Substitutions in a minibinder against the TNF receptor 1A death domain

The target is the death domain of rat tumor necrosis factor receptor superfamily member 1A.

Target sequence: PAMLYAVVDGVPPTRWKEFMRLLGLSEHEIERLELQNGRCLREAHYSMLEAWRRRTPRHEATLDVVGRVLCDMNLRGCLENIRETL

Starting binder sequence: SAILSELLFFFGSEEKARRIYRIIKKIIGSSGKVSKEEKEKIIKIVIKTLKKYFPDLDDEDEETIIYILRKMN

Modelled complex:
């Protein structure tokens, strides 16, 4: 839980949906989880990351995979800050 | 440490992740540097040791720890 919030808080909110799509969450799931969490953006983003983690084979649902996507998004600095938070 | 961060992310329990990390660090040392040929032998030793201390580790736990260790330099 603390690690998931570190990711949520470390990624720019305006880039979050892009991040979820690149991790493999469908647009339908992103929209559903956004609606389910009302106006609480932080909790909506947490729910999306949790959904990705639950649906992805456990050995592929790693911080290394998250980090590779963030690097592809030119957000390497975010990855470094997330790792330093722990 | 990249290993500890991955364990924290995977297990969600700081206590369990740190206990596992302590065992790994004891076997491979603080540097975490091993030759490519020795890496698979060390991974087998780590898994064998972890199963001794954590008999409730399931196959997915083992697979994930192996993945994490294979990514180390």
């Amino acid at each position: 839980p603390a690690m998931l919030y570190a990711v949520v808080d470390g990624v720019p909110p305006t880039r979050w949906k892009e991040f979820m799509r690149l991790l493999g969450l469908s647009e339908h799931e992103i929209e559903r989880l956004e609606l389910q969490n009302g106006r609480c953006l932080r909790e909506a983003h947490y729910s999306m990351l949790e959904a990705w983690r639950r649906r992805t084979p456990r050995h592929e649902a790693t911080l290394d995979v998250v980090g590779r996507v963030l690097c592809d998004m030119n957000l390497r600095g975010c990855l470094e800050n997330i790792r330093e938070t722990l | 440490s990249a290993i500890l961060s991955e364990l924290l992310f995977f297990f969600g329990s700081e206590e369990k992740a740190r206990r596992i990390y302590r065992i790994i660090k004891k076997i491979i040392g603080s540097s975490g540097k091993v030759s490519k040929e020795e890496k698979e032998k060390i991974i087998k030793i780590v898994i064998k040791t972890l199963k001794k201390y954590f008999p409730d580790l399931d196959d997915e736990d083992e697979e994930t720890i192996i993945y994490i260790l294979r990514k180390m330099n």

All structures and binding effects here are computed predictions that only experiments could confirm.

The binder substitutions p.Glu6Gln + p.Phe9Leu + p.Lys71Phe are predicted to impair binding. They remove a charge and an aromatic ring from helix 1 and a charge from helix 4. Neither this variant nor the starting binder can be placed reliably on the target, so contacts cannot explain the result. The starting sequence remains the working design.

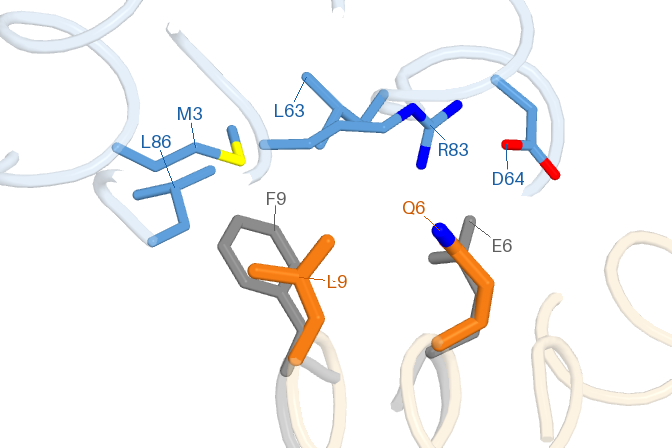
Binder p.Phe9Leu and p.Glu6Gln near target Met3, Leu63 and Asp64, with the old binder laid onto the new pose, old side chains in gray, new ones in orange and target residues in blue. Each close-up shows one of several predicted models, with close polar atoms joined by dashes; only those that persist from model to model count as bonds in the text.

Compared with the working design, p.Glu60Pro + p.Glu63Asp produces looser predicted binding and is dropped. Both positions lie in helix 4, which proline and aspartate may destabilize, but the binding mode is again too uncertain to interpret.

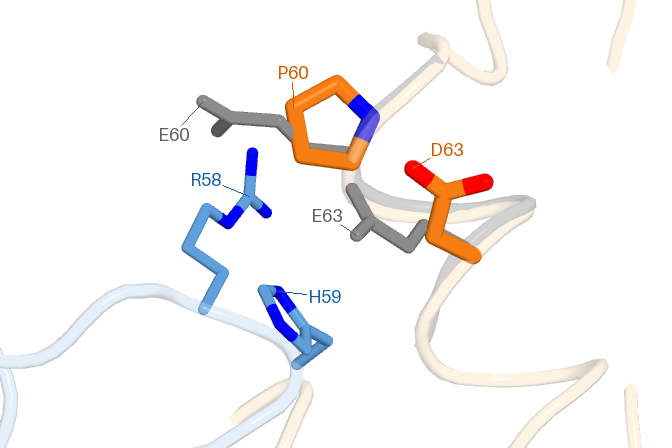
Binder p.Glu60Pro and p.Glu63Asp with target Arg58 and His59.

Variant p.Glu63Phe + p.Lys71Tyr behaves as a poorer binder in the predictions. Exchanging charged residues on helix 4 for aromatic ones still yields no well-defined complex, and the working design is unchanged.

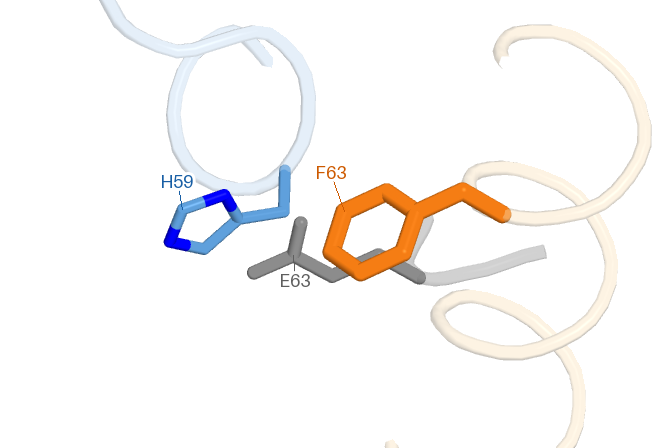
Binder p.Glu63Phe with target His59.

The substitution p.Gly12Asp is expected to improve binding and is carried forward. The binder now takes up a definite position, with Asp12, in the loop after helix 1, forming a salt bridge to target Arg53. The gain belongs to this substitution alone, plausibly because the charge pair anchors the loop and aspartate is less flexible than glycine.

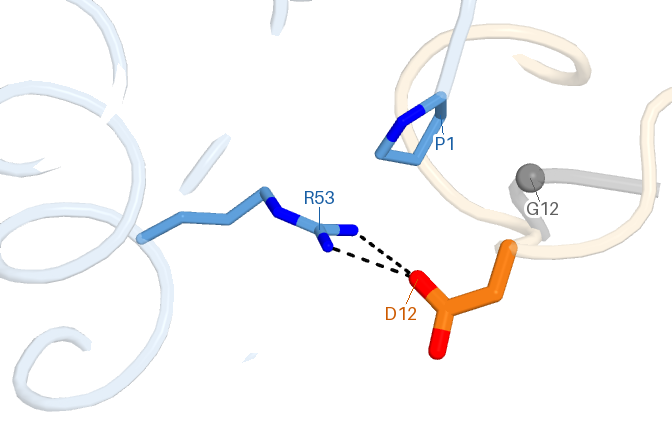
Binder p.Gly12Asp with target Pro1 and Arg53.

Relative to the new working design, p.Leu8Phe gives looser computed binding, so Leu8 stays. Both side chains rest against target Met3 and Leu86 from helix 1. The unchanged partners do not explain the loss, although a rigid ring may fit this hydrophobic spot less well than leucine.

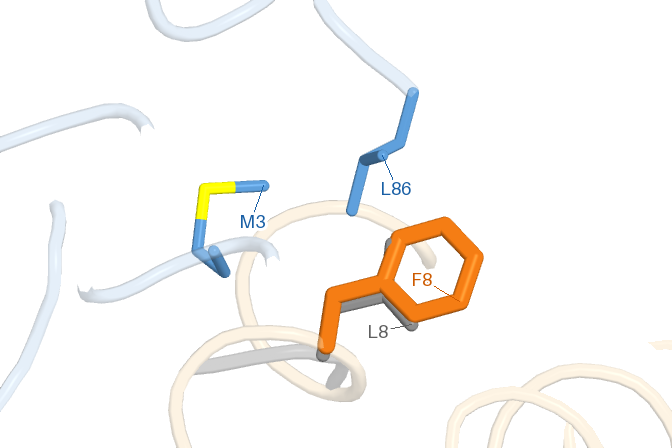
Binder p.Leu8Phe with target Met3 and Leu86.

Variant p.Glu6Ser + p.Glu60Asp is modelled as a severely compromised binder and is discarded. In the working design, Glu6 lies against target Thr62 and Leu63 and hydrogen bonds to the backbone of Leu63 and Asp64, despite the latter's negative charge. Binder Glu60 forms a salt bridge with target Arg58. The variant has no settled placement, perhaps because the shorter side chains cannot reach these partners.

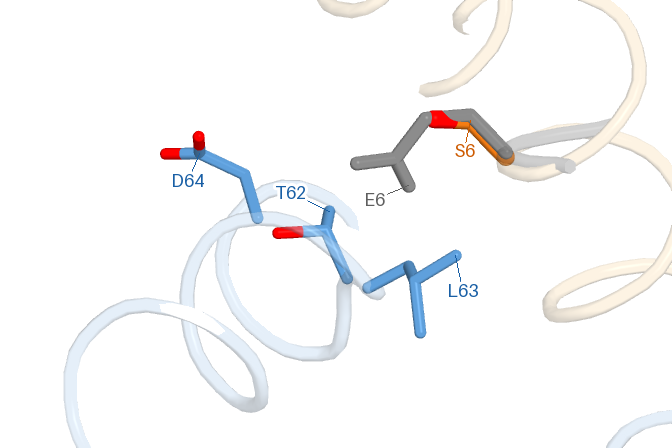
Binder p.Glu6Ser with target Thr62, Leu63 and Asp64.

The pair p.Phe9Arg + p.Asp12Tyr is predicted to impair binding greatly and is not kept. Binder Phe9 occupies a largely hydrophobic pocket formed by target Met3, Leu4, Trp52, Arg53, Ala61, Thr62, Leu63 and Val66. Arginine would bring a charge into that pocket, while tyrosine at position 12 cannot keep the salt bridge to target Arg53. Either could explain why the complex becomes ill-defined.

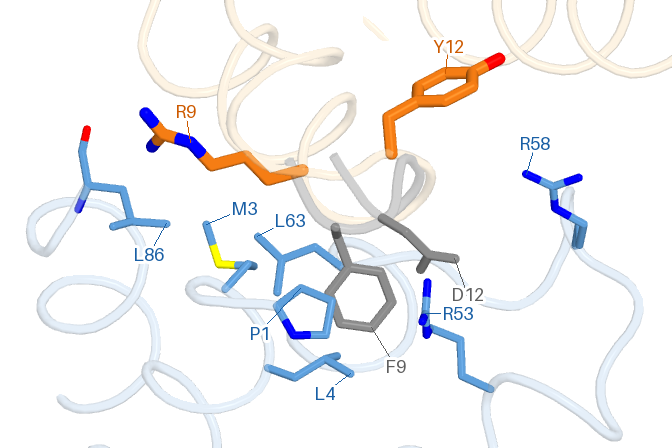
Binder p.Phe9Arg and p.Asp12Tyr, laid onto the earlier design's pose, with target Met3, Leu4, Arg53 and Leu63.

Against the working design, p.Phe9Val + p.Glu14Phe produces much looser predicted binding and is set aside. The variant cannot be positioned with confidence. Binder Glu14, on helix 2, only grazes target Ala2, so the likelier cause is that valine underfills the pocket, though the substitutions are not separated.

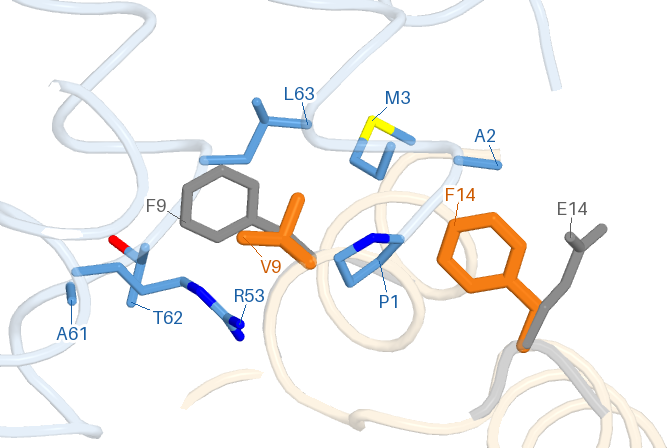
Binder p.Phe9Val and p.Glu14Phe, laid onto the earlier design's pose, with target Ala2, Met3, Arg53 and Leu63.

Variant p.Ala2His + p.Glu6Ser + p.Phe10Tyr is computed to bind about as well as the working design, which stays in place. Binder His2, in the N-terminal loop, reaches target Arg83 where alanine had no lasting contact. Binder Ser6 gives up glutamate's backbone bonds and, along with Ser5, hydrogen bonds to the same arginine. On helix 1, Tyr10 keeps the ring contact with target Arg58 and adds a hydrogen bond to it. Binder Tyr67 gains a hydrogen bond to target Asp64, but the backbone of binder Phe9 loses its bond to target Arg53. Gains and losses appear to cancel.

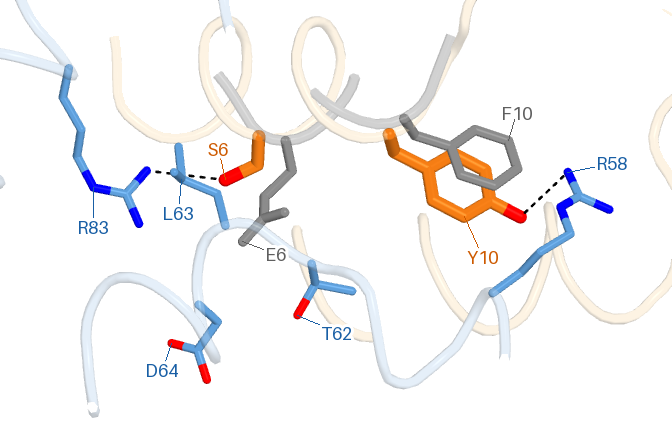
Binder p.Glu6Ser and p.Phe10Tyr with target Arg58, Leu63, Asp64 and Arg83.

The combination p.Glu6Ser + p.Glu60Asp + p.Glu63Ile is expected to impair binding and is dropped. Binder Glu63 has no stable contact to lose, yet the binding mode becomes uncertain. Because Ser6 is tolerated in the preceding design, albeit with different companions, suspicion falls on shortening binder Glu60, the partner of target Arg58.

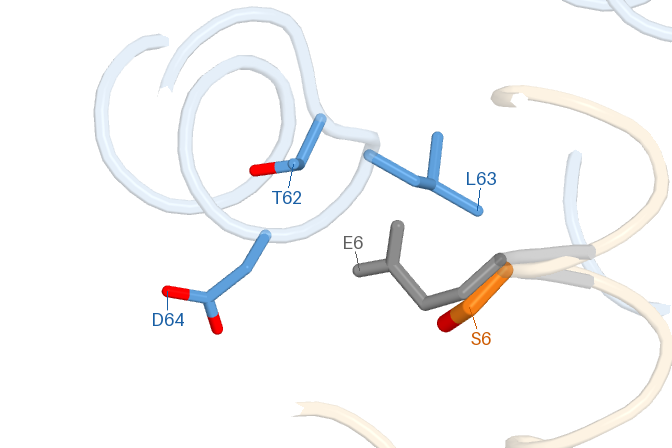
Binder p.Glu6Ser beside target Thr62, Leu63 and Asp64.

Compared with the working design, p.Phe9Ile + p.Arg18Ile + p.Glu60Phe gives far looser modelled binding and is rejected. Binder Arg18, on helix 2, only brushes target Leu86. The lack of a reliable complex more likely reflects removing the ring from the pocket, the acid from beside target Arg58, or both.

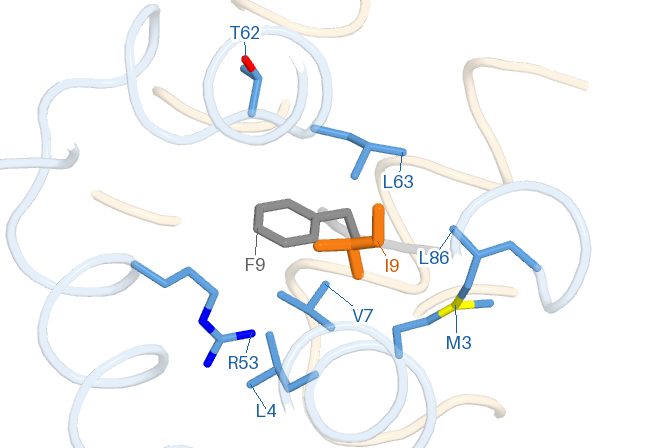
Binder p.Phe9Ile with target Met3, Leu4, Val7, Arg53 and Leu63.

Variant p.Phe9Leu + p.Tyr67Thr behaves as a much weaker binder in the predictions and is not retained. Its position on the target is unresolved. Binder Tyr67, on helix 4, makes only glancing contact with target His59, Thr62 and Asp64, which suggests that the main problem is leucine failing to stand in for the ring of Phe9.

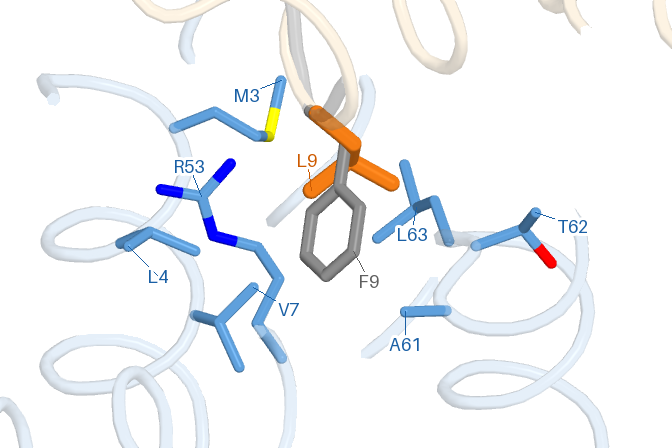
Binder p.Phe9Leu, laid onto the earlier design's pose, with target Met3, Leu4, Val7 and Leu63.

The pair p.Ser5Arg + p.Glu6Lys is predicted to impair binding severely and is discarded. Binder Ser5 sits at the fringe of target Met3, Leu63 and Arg83, while binder Glu6 bonds to the target backbone. Long, positive side chains here on helix 1 could break those bonds and repel target Arg83, and no clear binding mode survives.

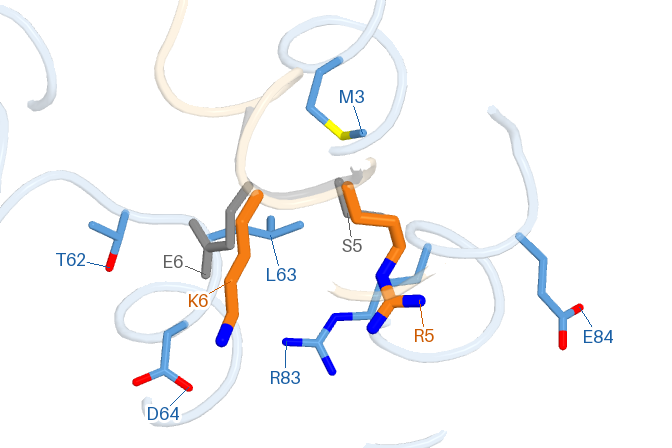
Binder p.Glu6Lys and p.Ser5Arg, laid onto the earlier design's pose, with target Leu63, Asp64, Arg83 and Glu84.

Relative to the working design, p.Glu6Asp + p.Phe10Tyr + p.Glu63Ile produces tighter predicted binding, and all are adopted. Binder Asp6 trades glutamate's contacts near target Asp64 for a salt bridge to target Arg83, which also gains hydrogen bonds from binder Ser5 and the Ala2 backbone. Binder Tyr10 adds a hydrogen bond to target Arg58 while keeping its backbone bond to target Arg53. Binder Ile63 meets target His59. Better charge pairing and added nonpolar contact may both contribute.

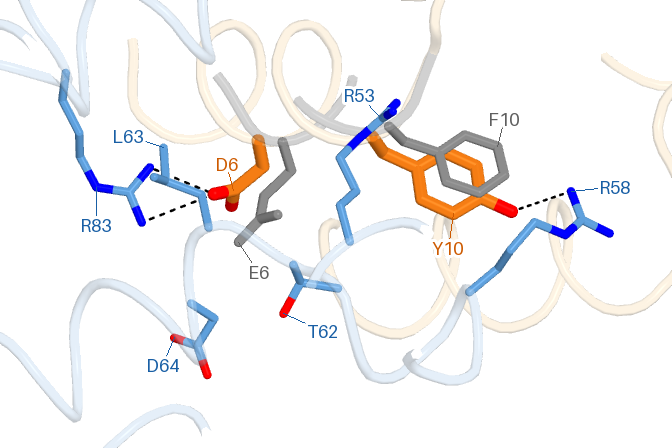
Binder p.Glu6Asp and p.Phe10Tyr with target Arg53, Arg58, Asp64 and Arg83.

Variant p.Ala2His + p.Thr64Val is modelled as an improved binder and becomes the working design. Binder His2 lies against target Arg83, where alanine offered a backbone hydrogen bond. On helix 4, Thr64 only skims target Arg58, His59 and Thr62, whereas the similarly sized but nonpolar valine settles against His59. Closer packing at either site may outweigh binder Asp6 now sitting near the like-charged target Asp64, and binder Tyr67 losing its packing there.

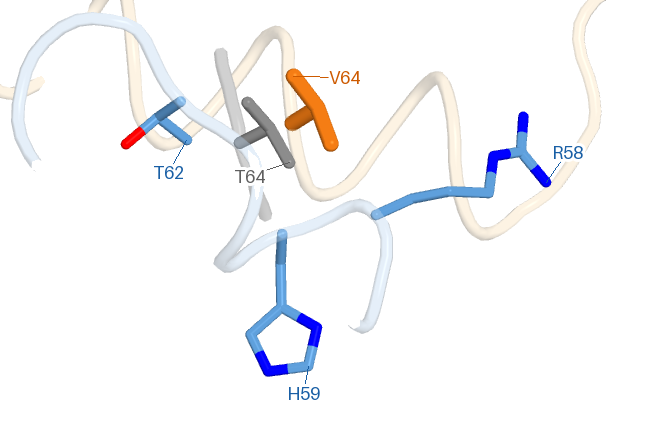
Binder p.Thr64Val with target Arg58, His59 and Thr62.

The pair p.Asp6Ser + p.Tyr67Gly is expected to improve binding and is carried forward. Binder Ser6 holds target Arg83 by a hydrogen bond instead of a salt bridge and puts no negative charge beside target Asp64. Glycine at position 67 forfeits tyrosine's hydrogen bond to that aspartate. Meanwhile, binder Ser5 gains contact with target Met3, and binder Lys71 is no longer close to target Arg83. Relief of charge repulsion is a plausible reason, though neither substitution can be credited alone.

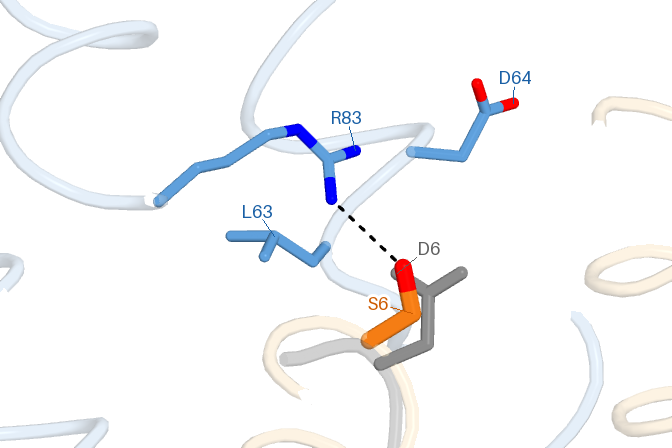
Binder p.Asp6Ser with target Leu63, Asp64 and Arg83.

Against the working design, p.Phe9Trp + p.Lys71Arg gives looser computed binding and is dropped. Tryptophan stays in the pocket, reaches target Leu49 and hydrogen bonds to the backbone of target Ala61. Arginine preserves lysine's salt bridge to target Asp64. However, position 9 loses its backbone bond to target Arg53, and binder Asp12 loses a salt bridge to target Arg54. The larger ring may displace the neighboring loop.

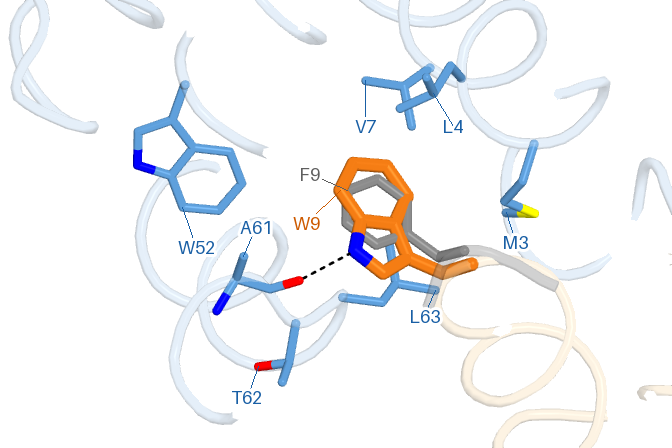
Binder p.Phe9Trp with target Met3, Leu4, Val7, Trp52, Ala61 and Leu63.

Variant p.Glu14Ile + p.Asp61Gln behaves as a badly compromised binder in the predictions and is not kept. Position 14 loses only a marginal contact with target Ala2, but on helix 4 the salt bridge from Asp61 to target Arg58 fades to a faint touch. Binder Ser5 and Leu8 also lose their packing against target Met3, and binder Tyr10 its backbone bond to target Arg53. Losing the charge at position 61 is the likelier cause of this wider loosening.

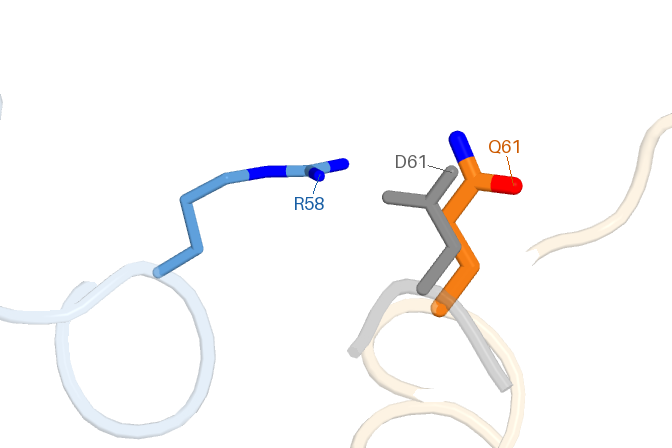
Binder p.Asp61Gln with target Arg58.

The best design overall carries p.Ala2His + p.Glu6Ser + p.Phe10Tyr + p.Gly12Asp + p.Glu63Ile + p.Thr64Val + p.Tyr67Gly. It is predicted to bind far better than the starting binder, through a confidently modelled interface.

Final binder sequence: SHILSSLLFYFDSEEKARRIYRIIKKIIGSSGKVSKEEKEKIIKIVIKTLKKYFPDLDDEDEIVIIGILRKMN

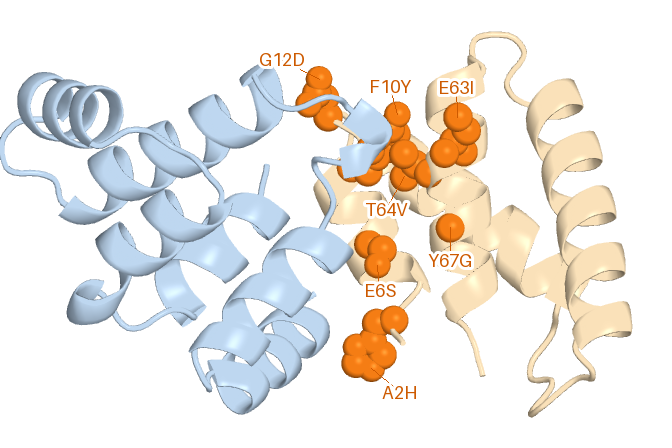
The whole final complex, with the target in pale blue, the binder in pale orange and side chains that differ from the start as orange spheres.

The predictions favor a binder with a hydrophobic anchor and acidic partners for the target's arginines. The anchor is Phe9, in the pocket lined by target Met3, Leu4, Val7, Trp52, Leu63 and Val66, supported by binder Leu8 against target Met3 and Leu86. Binder Asp12 pairs with target Arg53 and Arg54, and is the only improvement to the working design made by a single substitution. Binder Asp58, Glu60 and Asp61 surround target Arg58, to which binder Tyr10 offers a ring and a hydrogen bond.

At the edges, the favored residues are His2 and the small, neutral Ser5 and Ser6 facing target Arg83, a compact nonpolar Val64 against target His59 and Thr62, and a positive Lys71 opposite target Asp64. Binder position 67 needs no side chain in this setting.

The predictions disfavor phenylalanine at binder position 8. They also disfavor designs that replace Phe9 with an aliphatic, charged or larger residue, shorten Glu60, remove the charge at position 12, 60 or 61, or put positive charges at positions 5 and 6, although each of these changes is seen only alongside other substitutions.